# Side-chain swaps in a minibinder against a GNAT family acetyltransferase

## The starting design

The target was a GNAT family acetyltransferase from Bacteroidota, possibly a single domain of it, and the binder had 77 residues.

Target sequence: MSGKRLDTERLYLLPTTLEDAEFFMRLVNTPKWLRYIGDRNIKTVDDAKGYIEHRVLSQYKRLGYSSFTIIRKSDHEKLGVCGIYEREGLDSKDIGFAFLPEFEGQGFGYEAASALRDAAFKEFGLSELLAITSQSNLGSQKLLLKLGMQPQGKIVLPNETEELFLFSLSR

Starting binder: MDNFDKIFMKVLKAFEKGEKSIKIKKSELNEPDEFIENFLNFLKFLIGERGKKHNGRALKVIRVGRKSITLEFKKED

Predicted structure:
């Protein structure tokens, strides 16, 4: 099975694997992840491996894409994760991204997300891309606007109470 | 807080304060025209949501000049 690696000027986007479990555990417990994405109750590396296997690898097997670990070419540091997801409550796939705090504000978000957006339409065969984000997450909102996405309204996901902004982009 | 956040809050504050209009310099955004258009559409969306609690006021007029953008808030009819 060939992994669909994406390359940008400064980044590799590699399909997330179990080898990323320790990094993933750090990422999902950052303040911004907990505040804007929610607590996944991932407290151990084994919890992270279970999440990766059930959510990330399962989707990759079904669809050929899922989460990508964002790696800086210059020093091979893992900066964050981005991905295209099948999500309950949405009729099309959505794009998401998260970074460790120390790597924010350096243009990595747009660089990774724009490459993934292009791959979604050109390689993954999508005709529509959605995104959901907290109404208070201005950074995410700006990034989505830079990607060319347009606000469509508000949505509440199944079994959740928060009213999120919904964005979309069509080919 | 970057320029996007500052301008966003500036516009929202002016709207909630009851101002009739606000002017933004394009240089404050320092972004391509495509982003500016998307940003203005987003402001329309946000003001529309907020206007439900402010006598139905909304962002009704957007004038895009050479160096500035003027936003006018009016009651929906």

Every structure and binding outcome here was computed, and none was measured.

The binder laid two helices against the target. On the first, Phe4 rested on target Lys142 and Leu145, while Asp5 and Phe8 met target Leu138. On the second, Phe35, Asn38, Phe42, Phe45 and Leu46 ran from the target's helix onto its neighbouring strands. Binder Asp2 and Glu31 formed salt bridges with target Lys142, as did binder Glu49 with target Lys154.

Each design below was made from, and compared with, the best so far, called the template.

## F4E

Binding to the target under F4E was predicted to be impaired. Binder Phe4 had covered target Lys142 and Leu145, and the glutamate variant could not be placed reliably. A carboxylate probably suited that largely hydrocarbon surface poorly. The template kept Phe4.

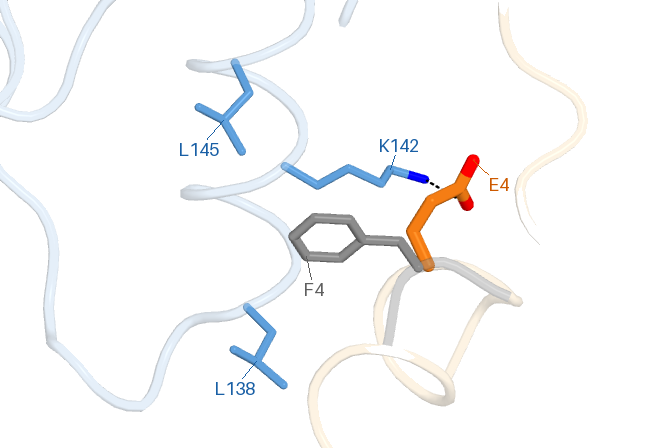
F4E beside target Leu138, Lys142 and Leu145, with the old side chain gray, the new one orange and target residues blue. Here and below, any dashes link polar atoms that lie close in one sampled model; the discussion ignores those that don't recur across predictions.

## F45Y/L46H

The F45Y/L46H variant was modelled as binding worse and was dropped. Binder Phe45 had lain over target Pro151, Gly153 and Phe165, with binder Leu46 also against that phenylalanine. No dependable arrangement emerged afterwards. Polar groups may have been costly on this nonpolar patch, though neither swap could be blamed individually.

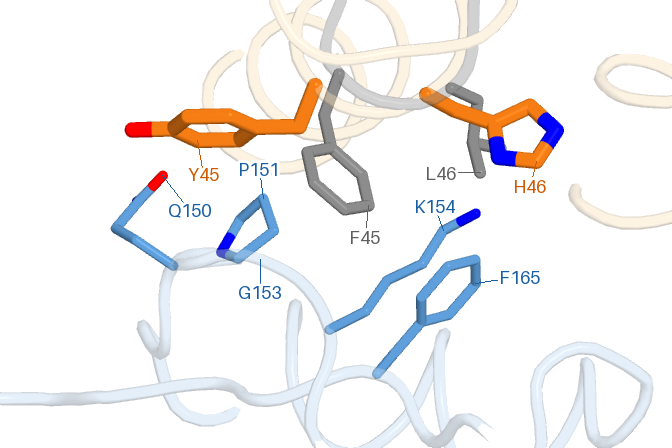
F45Y/L46H laid onto the template's pose, near target Pro151, Gly153 and Phe165.

## D5E

D5E was expected to strengthen the complex. Both the old aspartate and the new glutamate leaned on target Leu138. The extra methylene may have fitted the leucine better while keeping the charge in solvent. This design became the template.

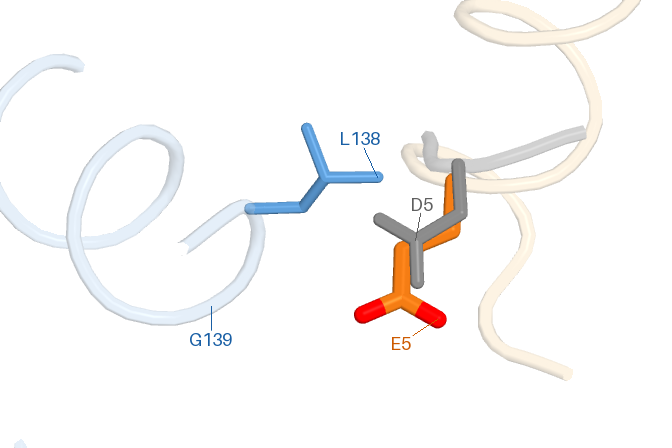
D5E beside target Leu138 and Gly139.

## D2L/F4I

Predicted binding under D2L/F4I was impaired. In the binder's opening loop, Leu2 gave up the salt bridge to target Lys142 and only grazed Gly139. Binder Ile4 still met target Lys142 but no longer reached Leu145. Either loss could have mattered, and neither swap was kept.

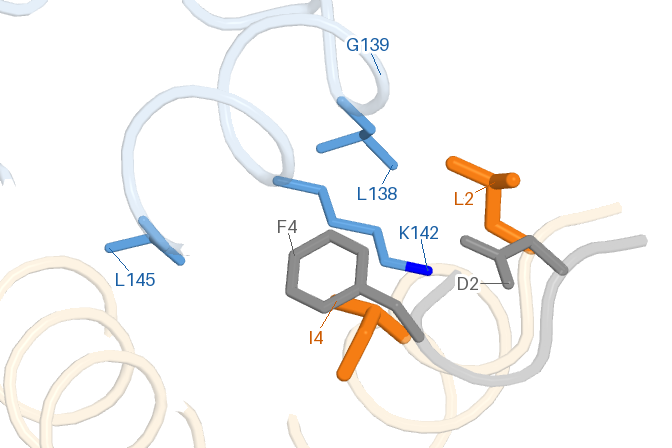
D2L/F4I near target Leu138, Gly139, Lys142 and Leu145.

## M9D/E49Q

As for M9D/E49Q, it bound about the same in the prediction. Binder position 9 had no lasting target contact with either residue. Binder Gln49 stayed against target Lys154 without the salt bridge, suggesting that this charge pair added little. The template was unchanged.

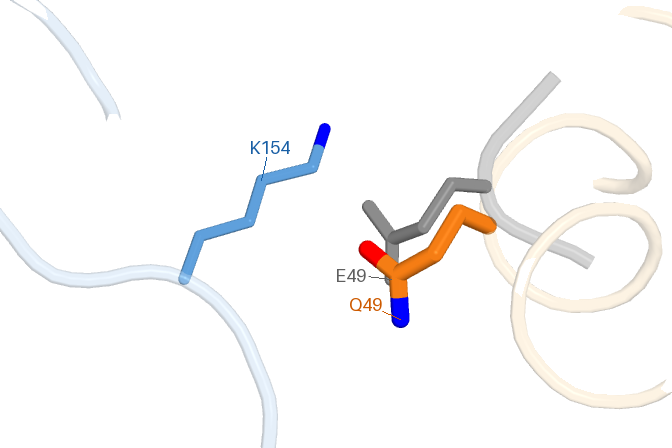
The E49Q swap of this pair, beside target Lys154.

## F42V

F42V was expected to weaken the complex greatly. Binder Phe42 had spanned Gln141 and Leu145 on the target's helix and Pro151, Phe165 and Phe167 on its strands. Valine was probably too short to fill that junction, and the variant found no convincing position. Phe42 stayed.

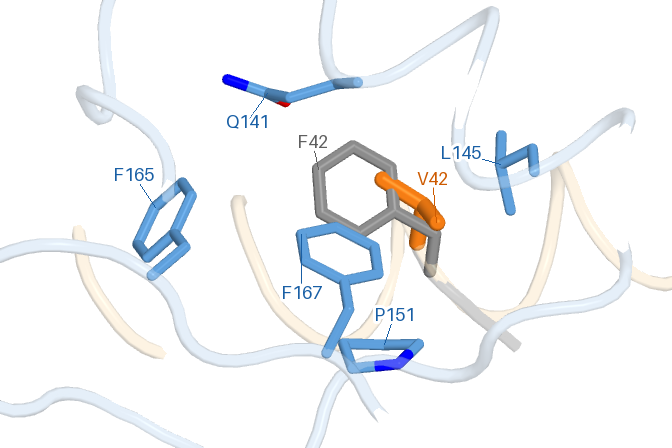
F42V among target Gln141, Leu145, Pro151, Phe165 and Phe167.

## G65S

Computed binding under G65S was preserved. This binder loop position made no consistent contact with the target as glycine or serine, so the added hydroxyl presumably had little to act on. The template kept glycine.

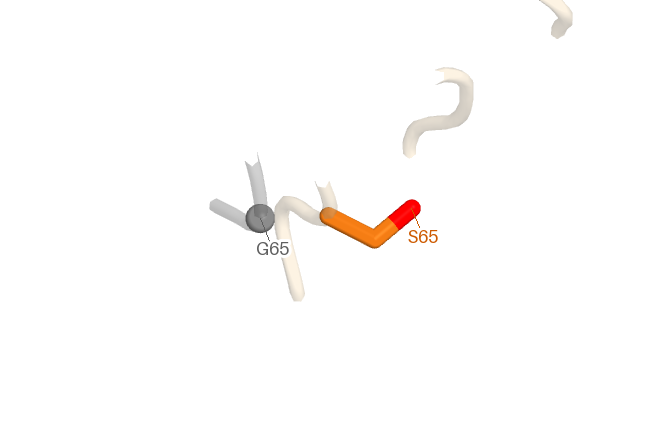
G65S, with no target residue close enough to draw.

## F4Q

The F4Q variant was predicted to bind far worse and was set aside. Without the ring against target Lys142 and Leu145, the binder's placement became uncertain. Since neutral glutamine fared badly as well as glutamate, the missing aromatic surface seemed a likelier cause than charge.

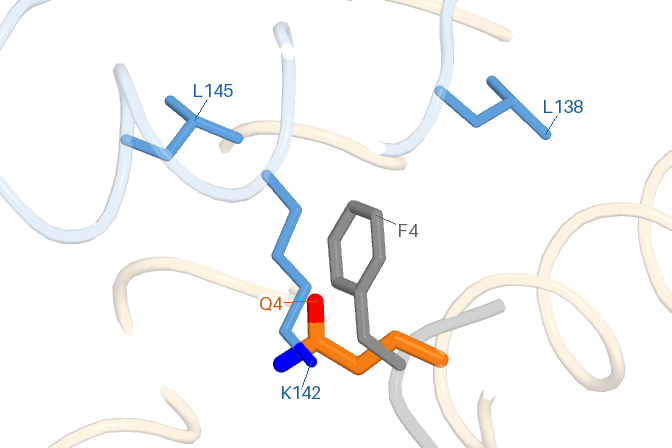
F4Q near target Leu138, Lys142 and Leu145.

## F8L

F8L was expected to strengthen the complex greatly. Binder Phe8 had pressed on target Leu138, whereas Leu8 only brushed that residue and target Gln141. Lighter contact did not itself explain the gain, although a smaller hydrophobic side chain might have let the first helix settle more comfortably. F8L joined D5E in the template.

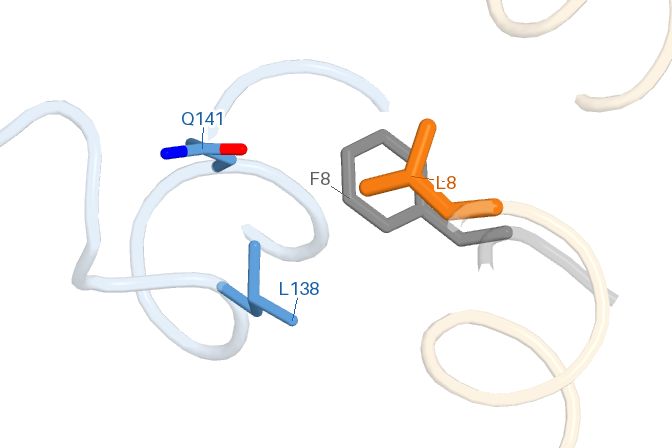
F8L beside target Leu138 and Gln141.

## F4Y

Binding under F4Y was predicted to be preserved. Binder Phe4 now covered target Leu138 as well as Lys142 and Leu145, and tyrosine did likewise. This supported the idea that an aromatic ring was what mattered here. The template retained phenylalanine.

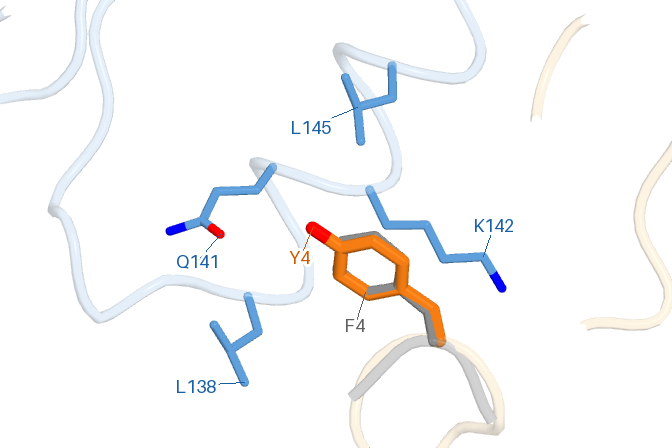
F4Y with target Leu138, Gln141, Lys142 and Leu145.

## E49Q

Taken alone, E49Q gave about the same modelled binding. Glutamine again lay against target Lys154 without a salt bridge. Exposed ion pairs often contribute little because water competes for both partners, which may have applied here. Glu49 remained in the template.

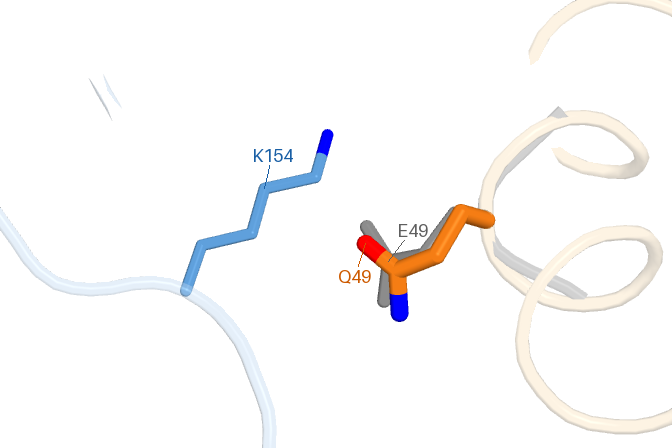
E49Q next to target Lys154.

## F35L

F35L was expected to weaken the complex sharply. Binder Leu35 kept the contacts with target Leu145 and Lys146 but lost Lys142, and binder Phe4 also came away from target Leu138. The broader ring may therefore have helped seat both binder helices. The swap was rejected.

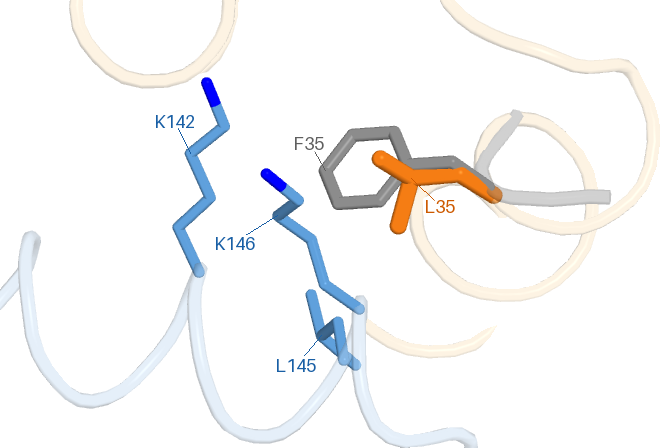
F35L beside target Lys142, Leu145 and Lys146.

## E31D/N41S

Predicted binding under E31D/N41S was severely impaired. Binder Glu31 had reached from a loop to pair with target Lys142, while binder Asn41 had only skimmed target Gln150. The variant gave no trustworthy pose and was dropped. Aspartate may have been too short for the salt bridge, but the swaps were not tested separately.

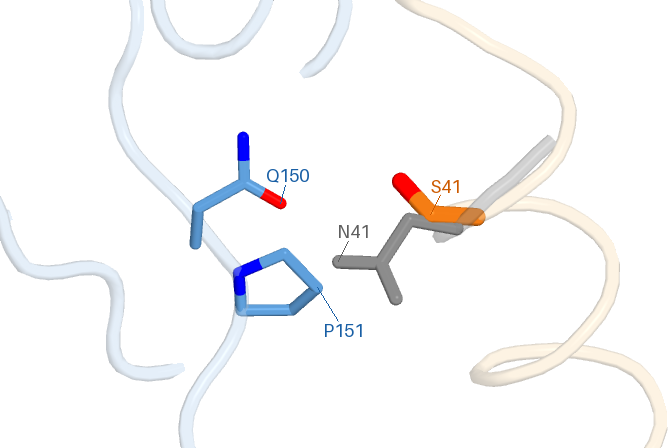
The N41S swap of this pair, near target Gln150 and Pro151.

## N38L/F45L

The N38L/F45L variant was computed to bind about as well as the template, which stayed in place. Binder Asn38 had hydrogen-bonded to target Gln150 and the backbone of Leu145. Leucine instead nestled against those residues, plus target Gly148 and Met149. Binder Leu45 kept target Pro151 and Gly153 but traded Phe165 for Gln152. New packing may have offset what was lost.

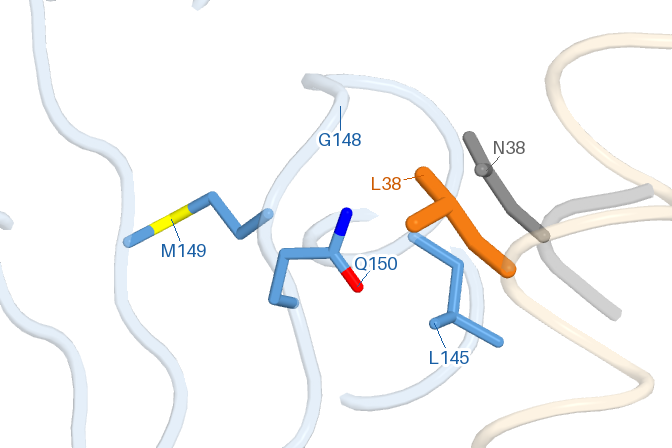
The N38L swap of this pair, with target Leu145, Gly148, Met149 and Gln150.

## K44E

K44E was expected to leave the complex much weaker. Lys44, on the binder's second helix, had no persistent target contact, and the variant could not be positioned with confidence, so contacts offered no explanation. Reversing the charge may have disturbed the binder itself. The template kept lysine.

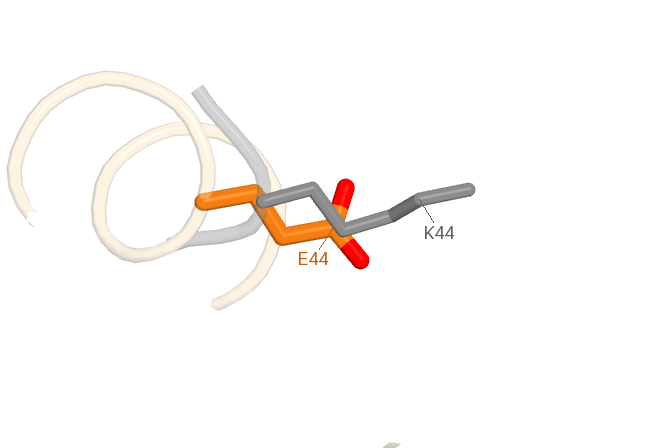
K44E, with no target residue near enough to show.

## L46F

Modelled binding under L46F was impaired. Binder Phe46 kept target Phe165 and added Leu138. Binder Glu49 and Arg50 also reached target Phe165, and the arginine hydrogen-bonded to the backbone of target Gln135.

However, binder Phe4 lost target Leu138, binder Phe35 lost target Lys142, and binder Asn38 lost its hydrogen bond to the backbone of target Leu145. The larger ring apparently gained contacts at the expense of the fit along the target's helix, and it was not kept.

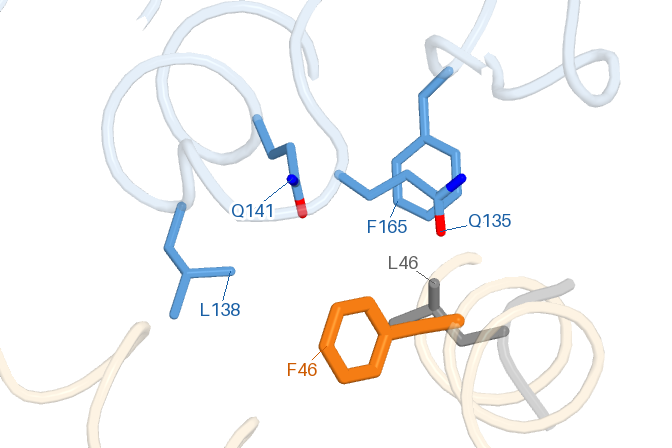
L46F among target Gln135, Leu138, Gln141 and Phe165.

## I7V/N55D

The I7V/N55D variant was predicted to bind better and became the template. Neither binder position, 7 in the first helix or 55 in a loop, held a target contact before or after. The only new feature was binder Lys53 approaching the like-charged target Lys154, which would ordinarily be unfavorable. The contacts did not explain the gain, and neither swap could be credited alone.

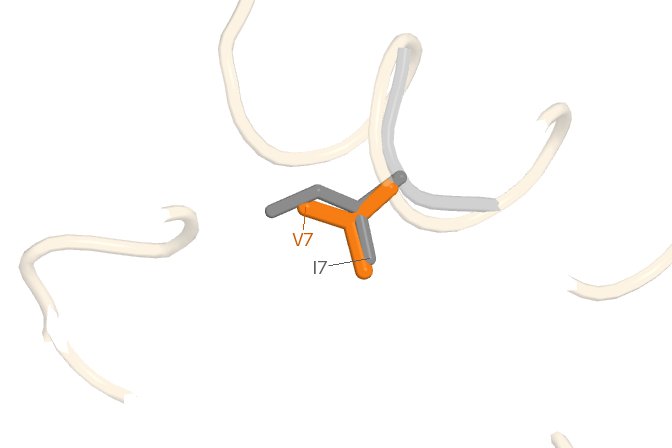
The I7V swap of this pair, with no target residue within drawing range.

## The best design: D5E/I7V/F8L/N55D

The best design carried D5E/I7V/F8L/N55D. It was predicted to bind far better than the start, with a confidently modelled interface.

Final binder: MDNFEKVLMKVLKAFEKGEKSIKIKKSELNEPDEFIENFLNFLKFLIGERGKKHDGRALKVIRVGRKSITLEFKKED

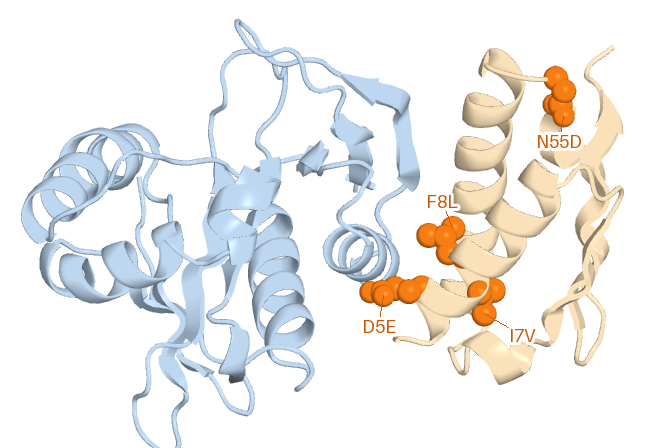
The whole final complex, with the target pale blue, the binder pale orange and the D5E/I7V/F8L/N55D side chains as orange spheres.

## What this target wants from a binder

The predictions favored aromatic rings along the target's helix: Phe or Tyr at binder position 4 and Phe at 35, both over target Lys142 and Leu145, and Phe at binder position 42, where that helix met the strands. Beside these anchors, less bulk was preferred, with Leu outranking Phe at binder positions 8 and 46.

Around the binder's edge, they favored Glu over Asp at 5, Lys over Glu at 44, and Val7 together with Asp55. Keeping binder Asp2 and Glu31 paired with target Lys142 looked prudent, although each was changed only alongside another swap. Binder position 49 accepted Glu or Gln, and positions 38 and 45 tolerated leucines as a pair.

The predictions argued against Glu or Gln at binder position 4, smaller aliphatic side chains at 35 or 42, and the more polar Tyr45/His46 combination over the target's strands.